Side-chain requirements of a minibinder against a SiaC family protein

The chemical problem at this site was to match a surface on which aromatic rings, small polar groups and charges lay close together, spread over both helices and loops. A binder had to cover the nonpolar parts without leaving polar groups short of partners. The target was a SiaC family regulatory phosphoprotein domain-containing protein from Gammaproteobacteria, and the binder was a 63-residue minibinder that met it with two helices. All structures and effects on binding described here were computed, and none was measured.

Target sequence: MKFEKTQRTPLVELSPESCLIKGECYPENIAEWSGPVLESLKQTMVEADSEFKVDIELYYFNSSSAKFLFDFFEFLEGSSEEGKKIRINWRYRAEDDTMQEAGEDFQEDITACEFNLVIVEYPSEEQG

Starting binder sequence: MEELLEMRKELPQESLPTYKEYLRYKKAGKGESKEGRALIEKFDALAAIEKKVNEEIYRLRNQ

Backbone model:
Amino acid sequence: MKFEKTQRTPLVELSPESCLIKGECYPENIAEWSGPVLESLKQTMVEADSEFKVDIELYYFNSSSAKFLFDFFEFLEGSSEEGKKIRINWRYRAEDDTMQEAGEDFQEDITACEFNLVIVEYPSEEQG
Amino acid sequence: MEELLEMRKELPQESLPTYKEYLRYKKAGKGESKEGRALIEKFDALAAIEKKVNEEIYRLRNQ
């Protein structure tokens, strides 16, 4: 399942093995955007085997989108408590202090899933 | 544009702890209490300011 990137919403790619969230997230209505995303994640998790990888690479998210992130992580923790092995990679650029701090805050709160802070190099243009 | 980008970075620094505290009240069954409502109202006010900042950033980026 794929939710295409827009100027205000990230790319979301879902498979039985993984979830990728990449871009910026500040939609005009977080519930309208995130509802279908969370529903697709729930359906995908039913099909997932014992392991599931989550890669999150956000360059900005607004306060309203944090509601989605809290719900997203709560669902993942619930899935882990039910027996899935969930590995979350919070990916951020070395110079992005704001995203580093956000990741550290989430890492402190999330205890039922493996939560890694991952520094990435500059994303090249899609062909670089 | 630099001032707007700084503002949108600063707003979550206050709003996210506010929302986390609200979630603690909600989890304890107190989301509709006086304290819980005050927290979510504060969060919503900050988010409204942030929305205006992001609208201006969007406008400038598309011009």

Each replacement was made in the best design so far, called the template, and judged against it. The starting binder was the first template.

With the template as the baseline, Q13R kept predicted affinity about level and was not retained. Gln13, in the binder's first helix, had no steady contact, whereas arginine formed salt bridges with target Asp97 and Glu101 and a hydrogen bond to Thr98. The cost of desolvating these charges may have offset their attraction.

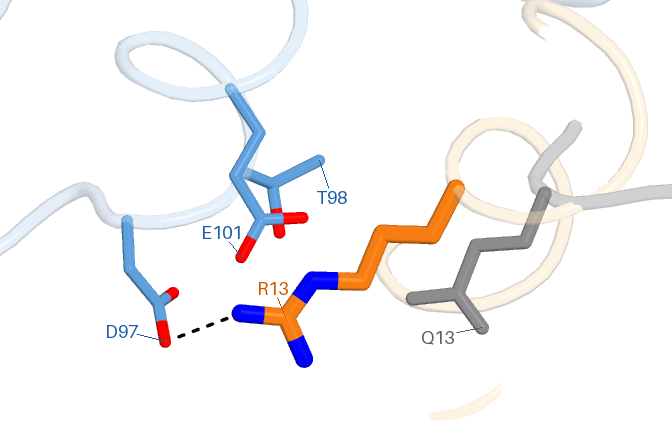
Q13R near target Asp97, Thr98 and Glu101, with the old side chain gray, the new one orange and target residues blue. The close-ups each come from a single predicted structure, whose polar contacts are dashed; the description keeps to bonds found in a majority of the models.

When introduced into the second helix, A47Q had essentially no effect on modelled binding and was set aside. The binder's Ala47 had no persistent partner, and glutamine only grazed target Ser63, Ser64 and Lys67, apparently adding bulk without a useful bond.

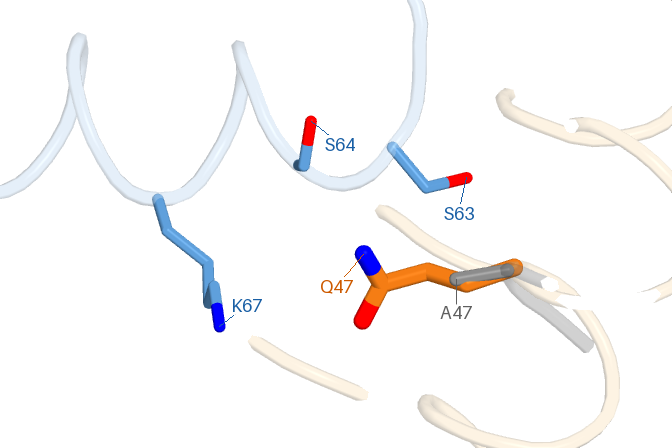
A47Q beside target Ser63, Ser64 and Lys67.

In the Y19G variant, the predicted interaction was weakened. Tyr19 of the first helix had rested against target Lys67 and Phe70, while glycine kept only a trace of contact with Phe70. The salt bridge from binder Lys20 to target Asp109 also disappeared. The ring probably supplied important nonpolar cover, and glycine may also have loosened the helix.

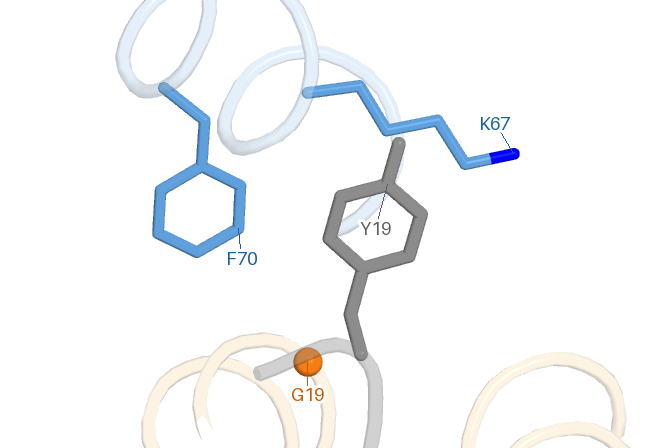
Y19G with target Lys67 and Phe70.

For the S15L variant, the computed strength of binding shrank. The binder's Ser15, also in the first helix, had hydrogen-bonded to target Ser63. Leucine lay against the same residue but could not make that bond, suggesting that a polar partner mattered more here than added surface.

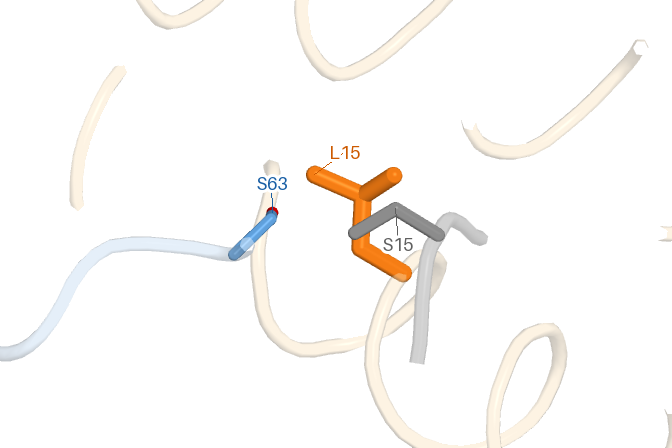
S15L next to target Ser63.

Computationally, the binder carrying K9R bound comparably to the template, which stayed in place. Lys9 of the first helix had only brushed target Thr98. Arginine reached it with a hydrogen bond, but this seemed to add little.

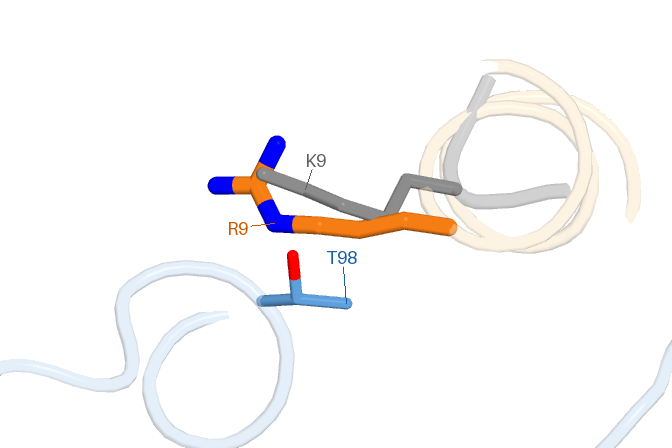
K9R near target Thr98.

The predicted result of N54D was greatly improved binding, and this design became the template. Asn54 of the second helix had lain against target Tyr26 and hydrogen-bonded to Tyr60. Aspartate kept these interactions, settled against Tyr60 and added a hydrogen bond to target Asn62. A carboxylate is a stronger acceptor than an amide, which plausibly suited these loop donors. The surroundings shifted as well: binder Glu55 gained a salt bridge to target Arg8 while nearing the like-charged Glu28, and binder Glu50 lost its bond to Tyr60.

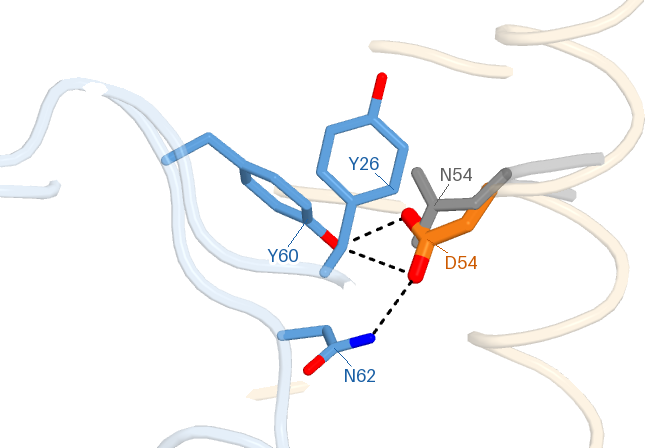
N54D among target Tyr26, Tyr60 and Asn62.

Against this new baseline, L16V lowered predicted affinity. Leu16 of the first helix was by now only lightly touching target Phe61, Ser63 and Ala66, and valine leaned on Phe70 instead. The contacts did not clearly explain the decline, particularly as binder Lys20 gained a salt bridge to target Glu108.

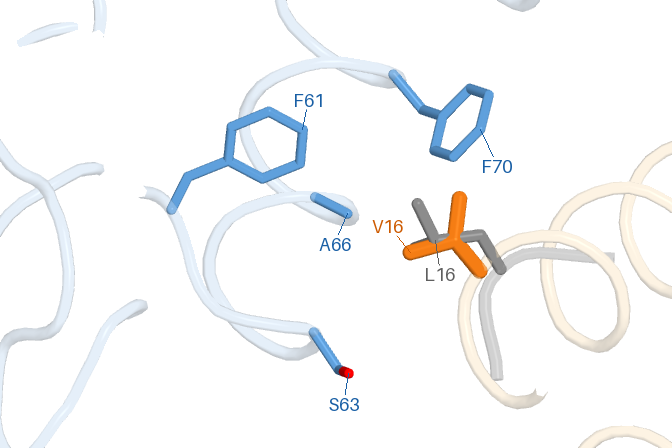
L16V with target Phe61, Ser63, Ala66 and Phe70.

When introduced into the template, D54E severely impaired modelled binding. Glutamate still hydrogen-bonded to target Tyr60 and Asn62, but its close contacts changed from Tyr26 and Tyr60 to Tyr26 and Asn62, and binder Tyr58 came away from target Arg8. Since the charge was unchanged, the extra methylene probably spoiled the fit against the loops.

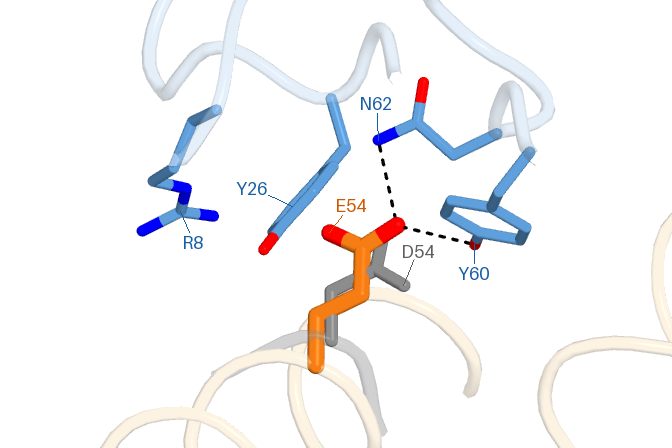
D54E with target Arg8, Tyr26, Tyr60 and Asn62.

In the A47Q variant of the Asp54 template, the predicted interaction was weakened. Alanine had skimmed target Ser63 and Ser64, whereas glutamine pressed against Ser64 without a hydrogen bond. The same replacement had been neutral earlier, so the interface may have had less room for it after N54D.

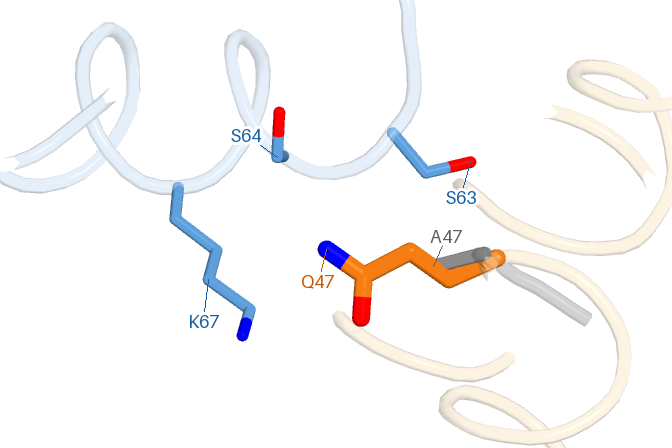
A47Q beside target Ser63, Ser64 and Lys67.

For the F43Q variant, the expected strength of binding fell. Phe43 of the second helix had covered target Ser63 and Lys67, which glutamine scarcely reached. A broad ring was probably the better partner for the aliphatic stem of the lysine.

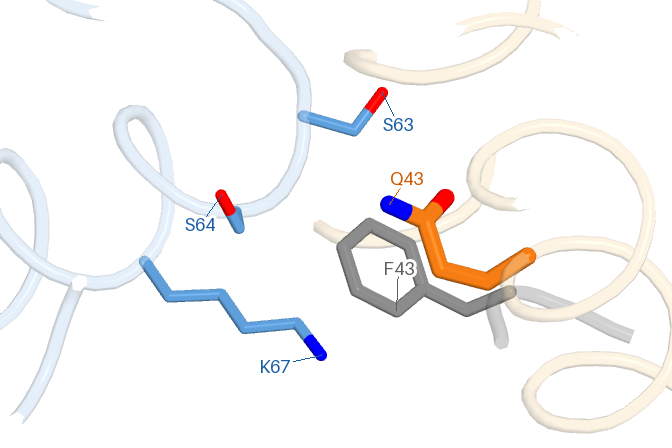
F43Q with target Ser63, Ser64 and Lys67.

Computationally, the binder carrying Y19D bound far less favorably than the template. Aspartate retained only marginal contact with target Lys67 and Phe70, formed no salt bridge with the lysine, and binder Lys20 also withdrew from Phe70. As with glycine, losing the ring was the likely cause, perhaps compounded by a charge beside a nonpolar patch.

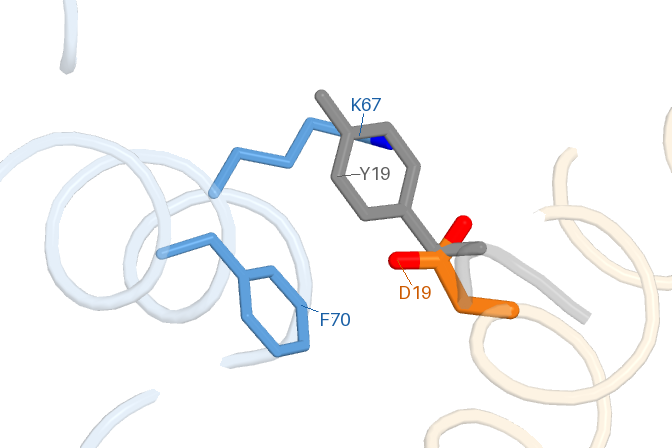
Y19D with target Lys67 and Phe70.

The predicted consequence of N62H was poorer binding. The binder's Asn62, at the end of the second helix, had hydrogen-bonded to target Gln7. Histidine preserved the bond and added close contact with the same residue, so the contacts left the loss unexplained.

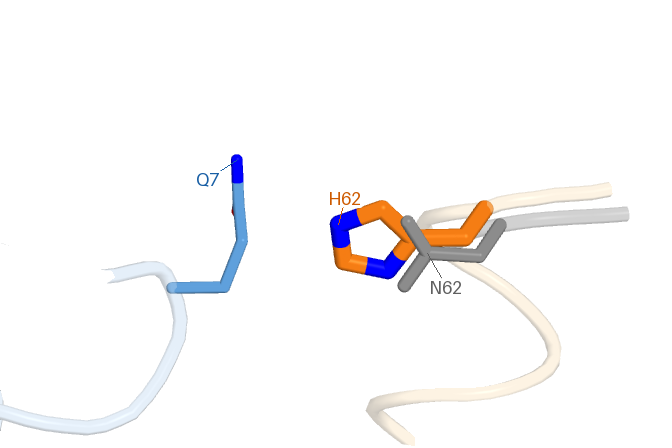
N62H next to target Gln7.

Relative to the template, E50A reduced predicted affinity. Glu50 of the second helix had sat against target Asn62 and Ser63, hydrogen-bonding to both the side chain and the backbone of Ser63. Alanine made neither bond and hardly reached the serine, which probably accounted for the decline.

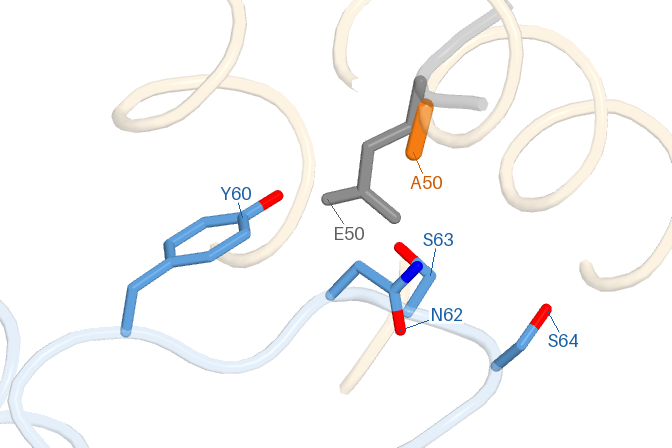
E50A with target Tyr60, Asn62, Ser63 and Ser64.

When placed in the first helix, K9D impaired computed binding. Lysine and aspartate alike had only faint contact with target Thr98. Charge reversal near the target's acidic Asp97 and Glu101 was a possible cause, although no specific repulsion appeared.

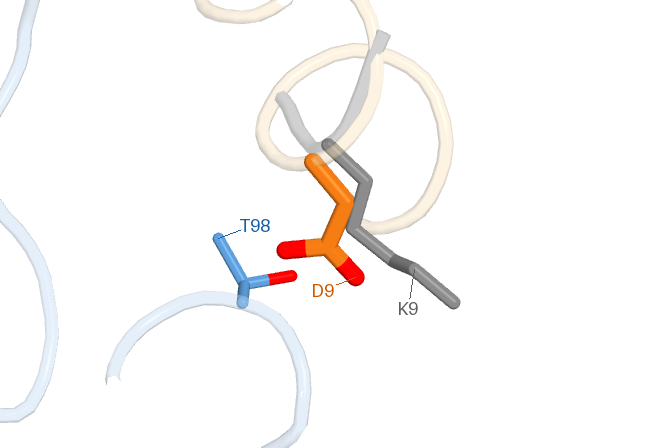
K9D near target Thr98.

In the K9N variant, the modelled interaction was also weakened, again with only slight contact to target Thr98. Because neutral asparagine lost ground as well, repulsion alone could not explain this position. The tolerance of arginine suggested a preference for a long, positive side chain.

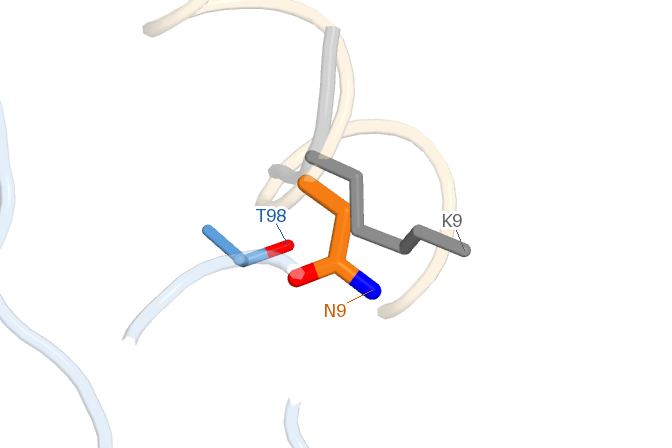
K9N near target Thr98.

For the P12I variant, the predicted strength of binding grew, and this design became the template. Pro12 of the first helix had merely grazed target Ser63, whereas isoleucine nestled against target Phe61 and Asn62. Binder Leu16 gained contact with target Phe70 and Ala102, and binder Arg8 regained a salt bridge to target Glu24. The larger nonpolar group probably filled unused space, and removing proline may have helped the helix.

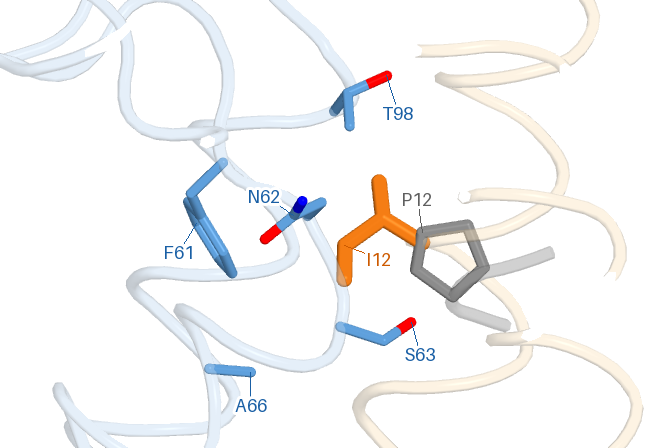
P12I with target Phe61, Asn62, Ser63, Ala66 and Thr98.

Computationally, the binder carrying L16Y bound much less favorably than the Ile12 template. Leucine had fitted against target Phe70, Ala102 and Phe106. Tyrosine kept both phenylalanines but exchanged Ala102 for Asp105, and the salt bridge from binder Arg8 to target Glu24 was lost. The ring was probably too large for this recess.

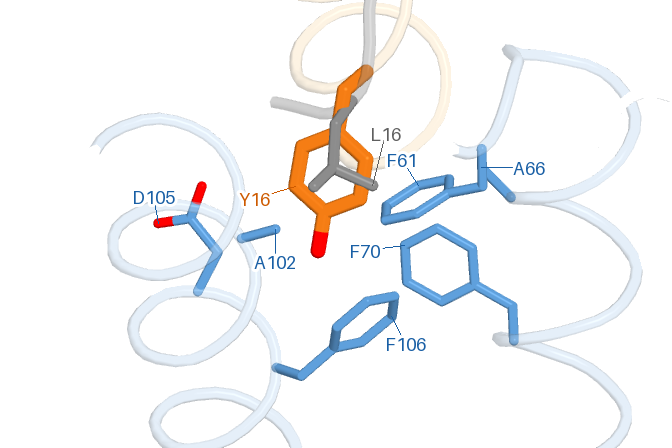
L16Y with target Phe61, Ala66, Phe70, Ala102, Asp105 and Phe106.

The predicted outcome of L16V in the Ile12 template was essentially unchanged binding, and leucine was kept. Valine gave up target Ala102 but contacted Phe61, Phe70, Asp105 and Phe106. Binder Lys20 gained a salt bridge to Asp105, while binder Arg8 lost its bridge to Glu24. Since valine had been unfavorable beside Pro12, the neighboring isoleucine may have compensated for its smaller size.

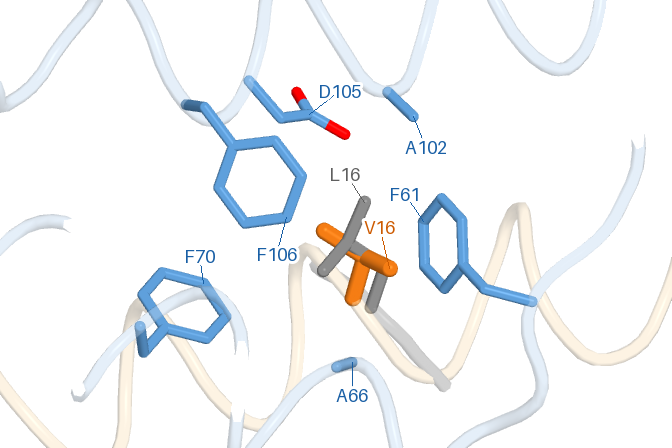
L16V with target Phe61, Ala66, Phe70, Ala102, Asp105 and Phe106.

The best design overall was P12I+N54D, predicted to bind far better than the starting binder, with a confidently modelled interface.

Final binder sequence: MEELLEMRKELIQESLPTYKEYLRYKKAGKGESKEGRALIEKFDALAAIEKKVDEEIYRLRNQ

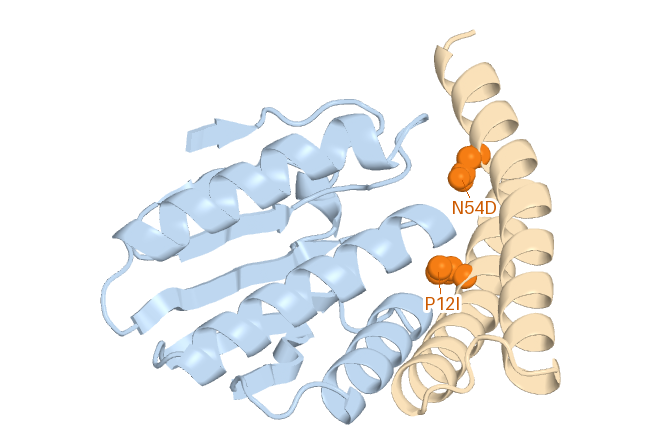
The final complex, with the target pale blue, the binder pale orange and the side chains that differ from the start as orange spheres.

Taken together, the predictions favored a binder that combined a closely fitted polar anchor with nonpolar cover. On the polar side, they favored a short carboxylate at binder position 54 for target Tyr26, Tyr60 and Asn62, with glutamate at 50 and serine at 15 bonding to target Ser63. On the nonpolar side, they favored isoleucine at 12 against target Phe61, a medium aliphatic residue at 16 near Phe70 and Phe106, and aromatic rings at 19 and 43 over Lys67 and its neighbors. At the margins, they favored lysine or arginine at binder position 9, alanine at 47 and asparagine at 62. The changes to avoid were lengthening the acid at 54, putting tyrosine at 16, removing either aromatic ring or the bonds to Ser63, and placing aspartate or asparagine at 9. Additional polar contacts from binder positions 9 and 13 brought no predicted gain on their own.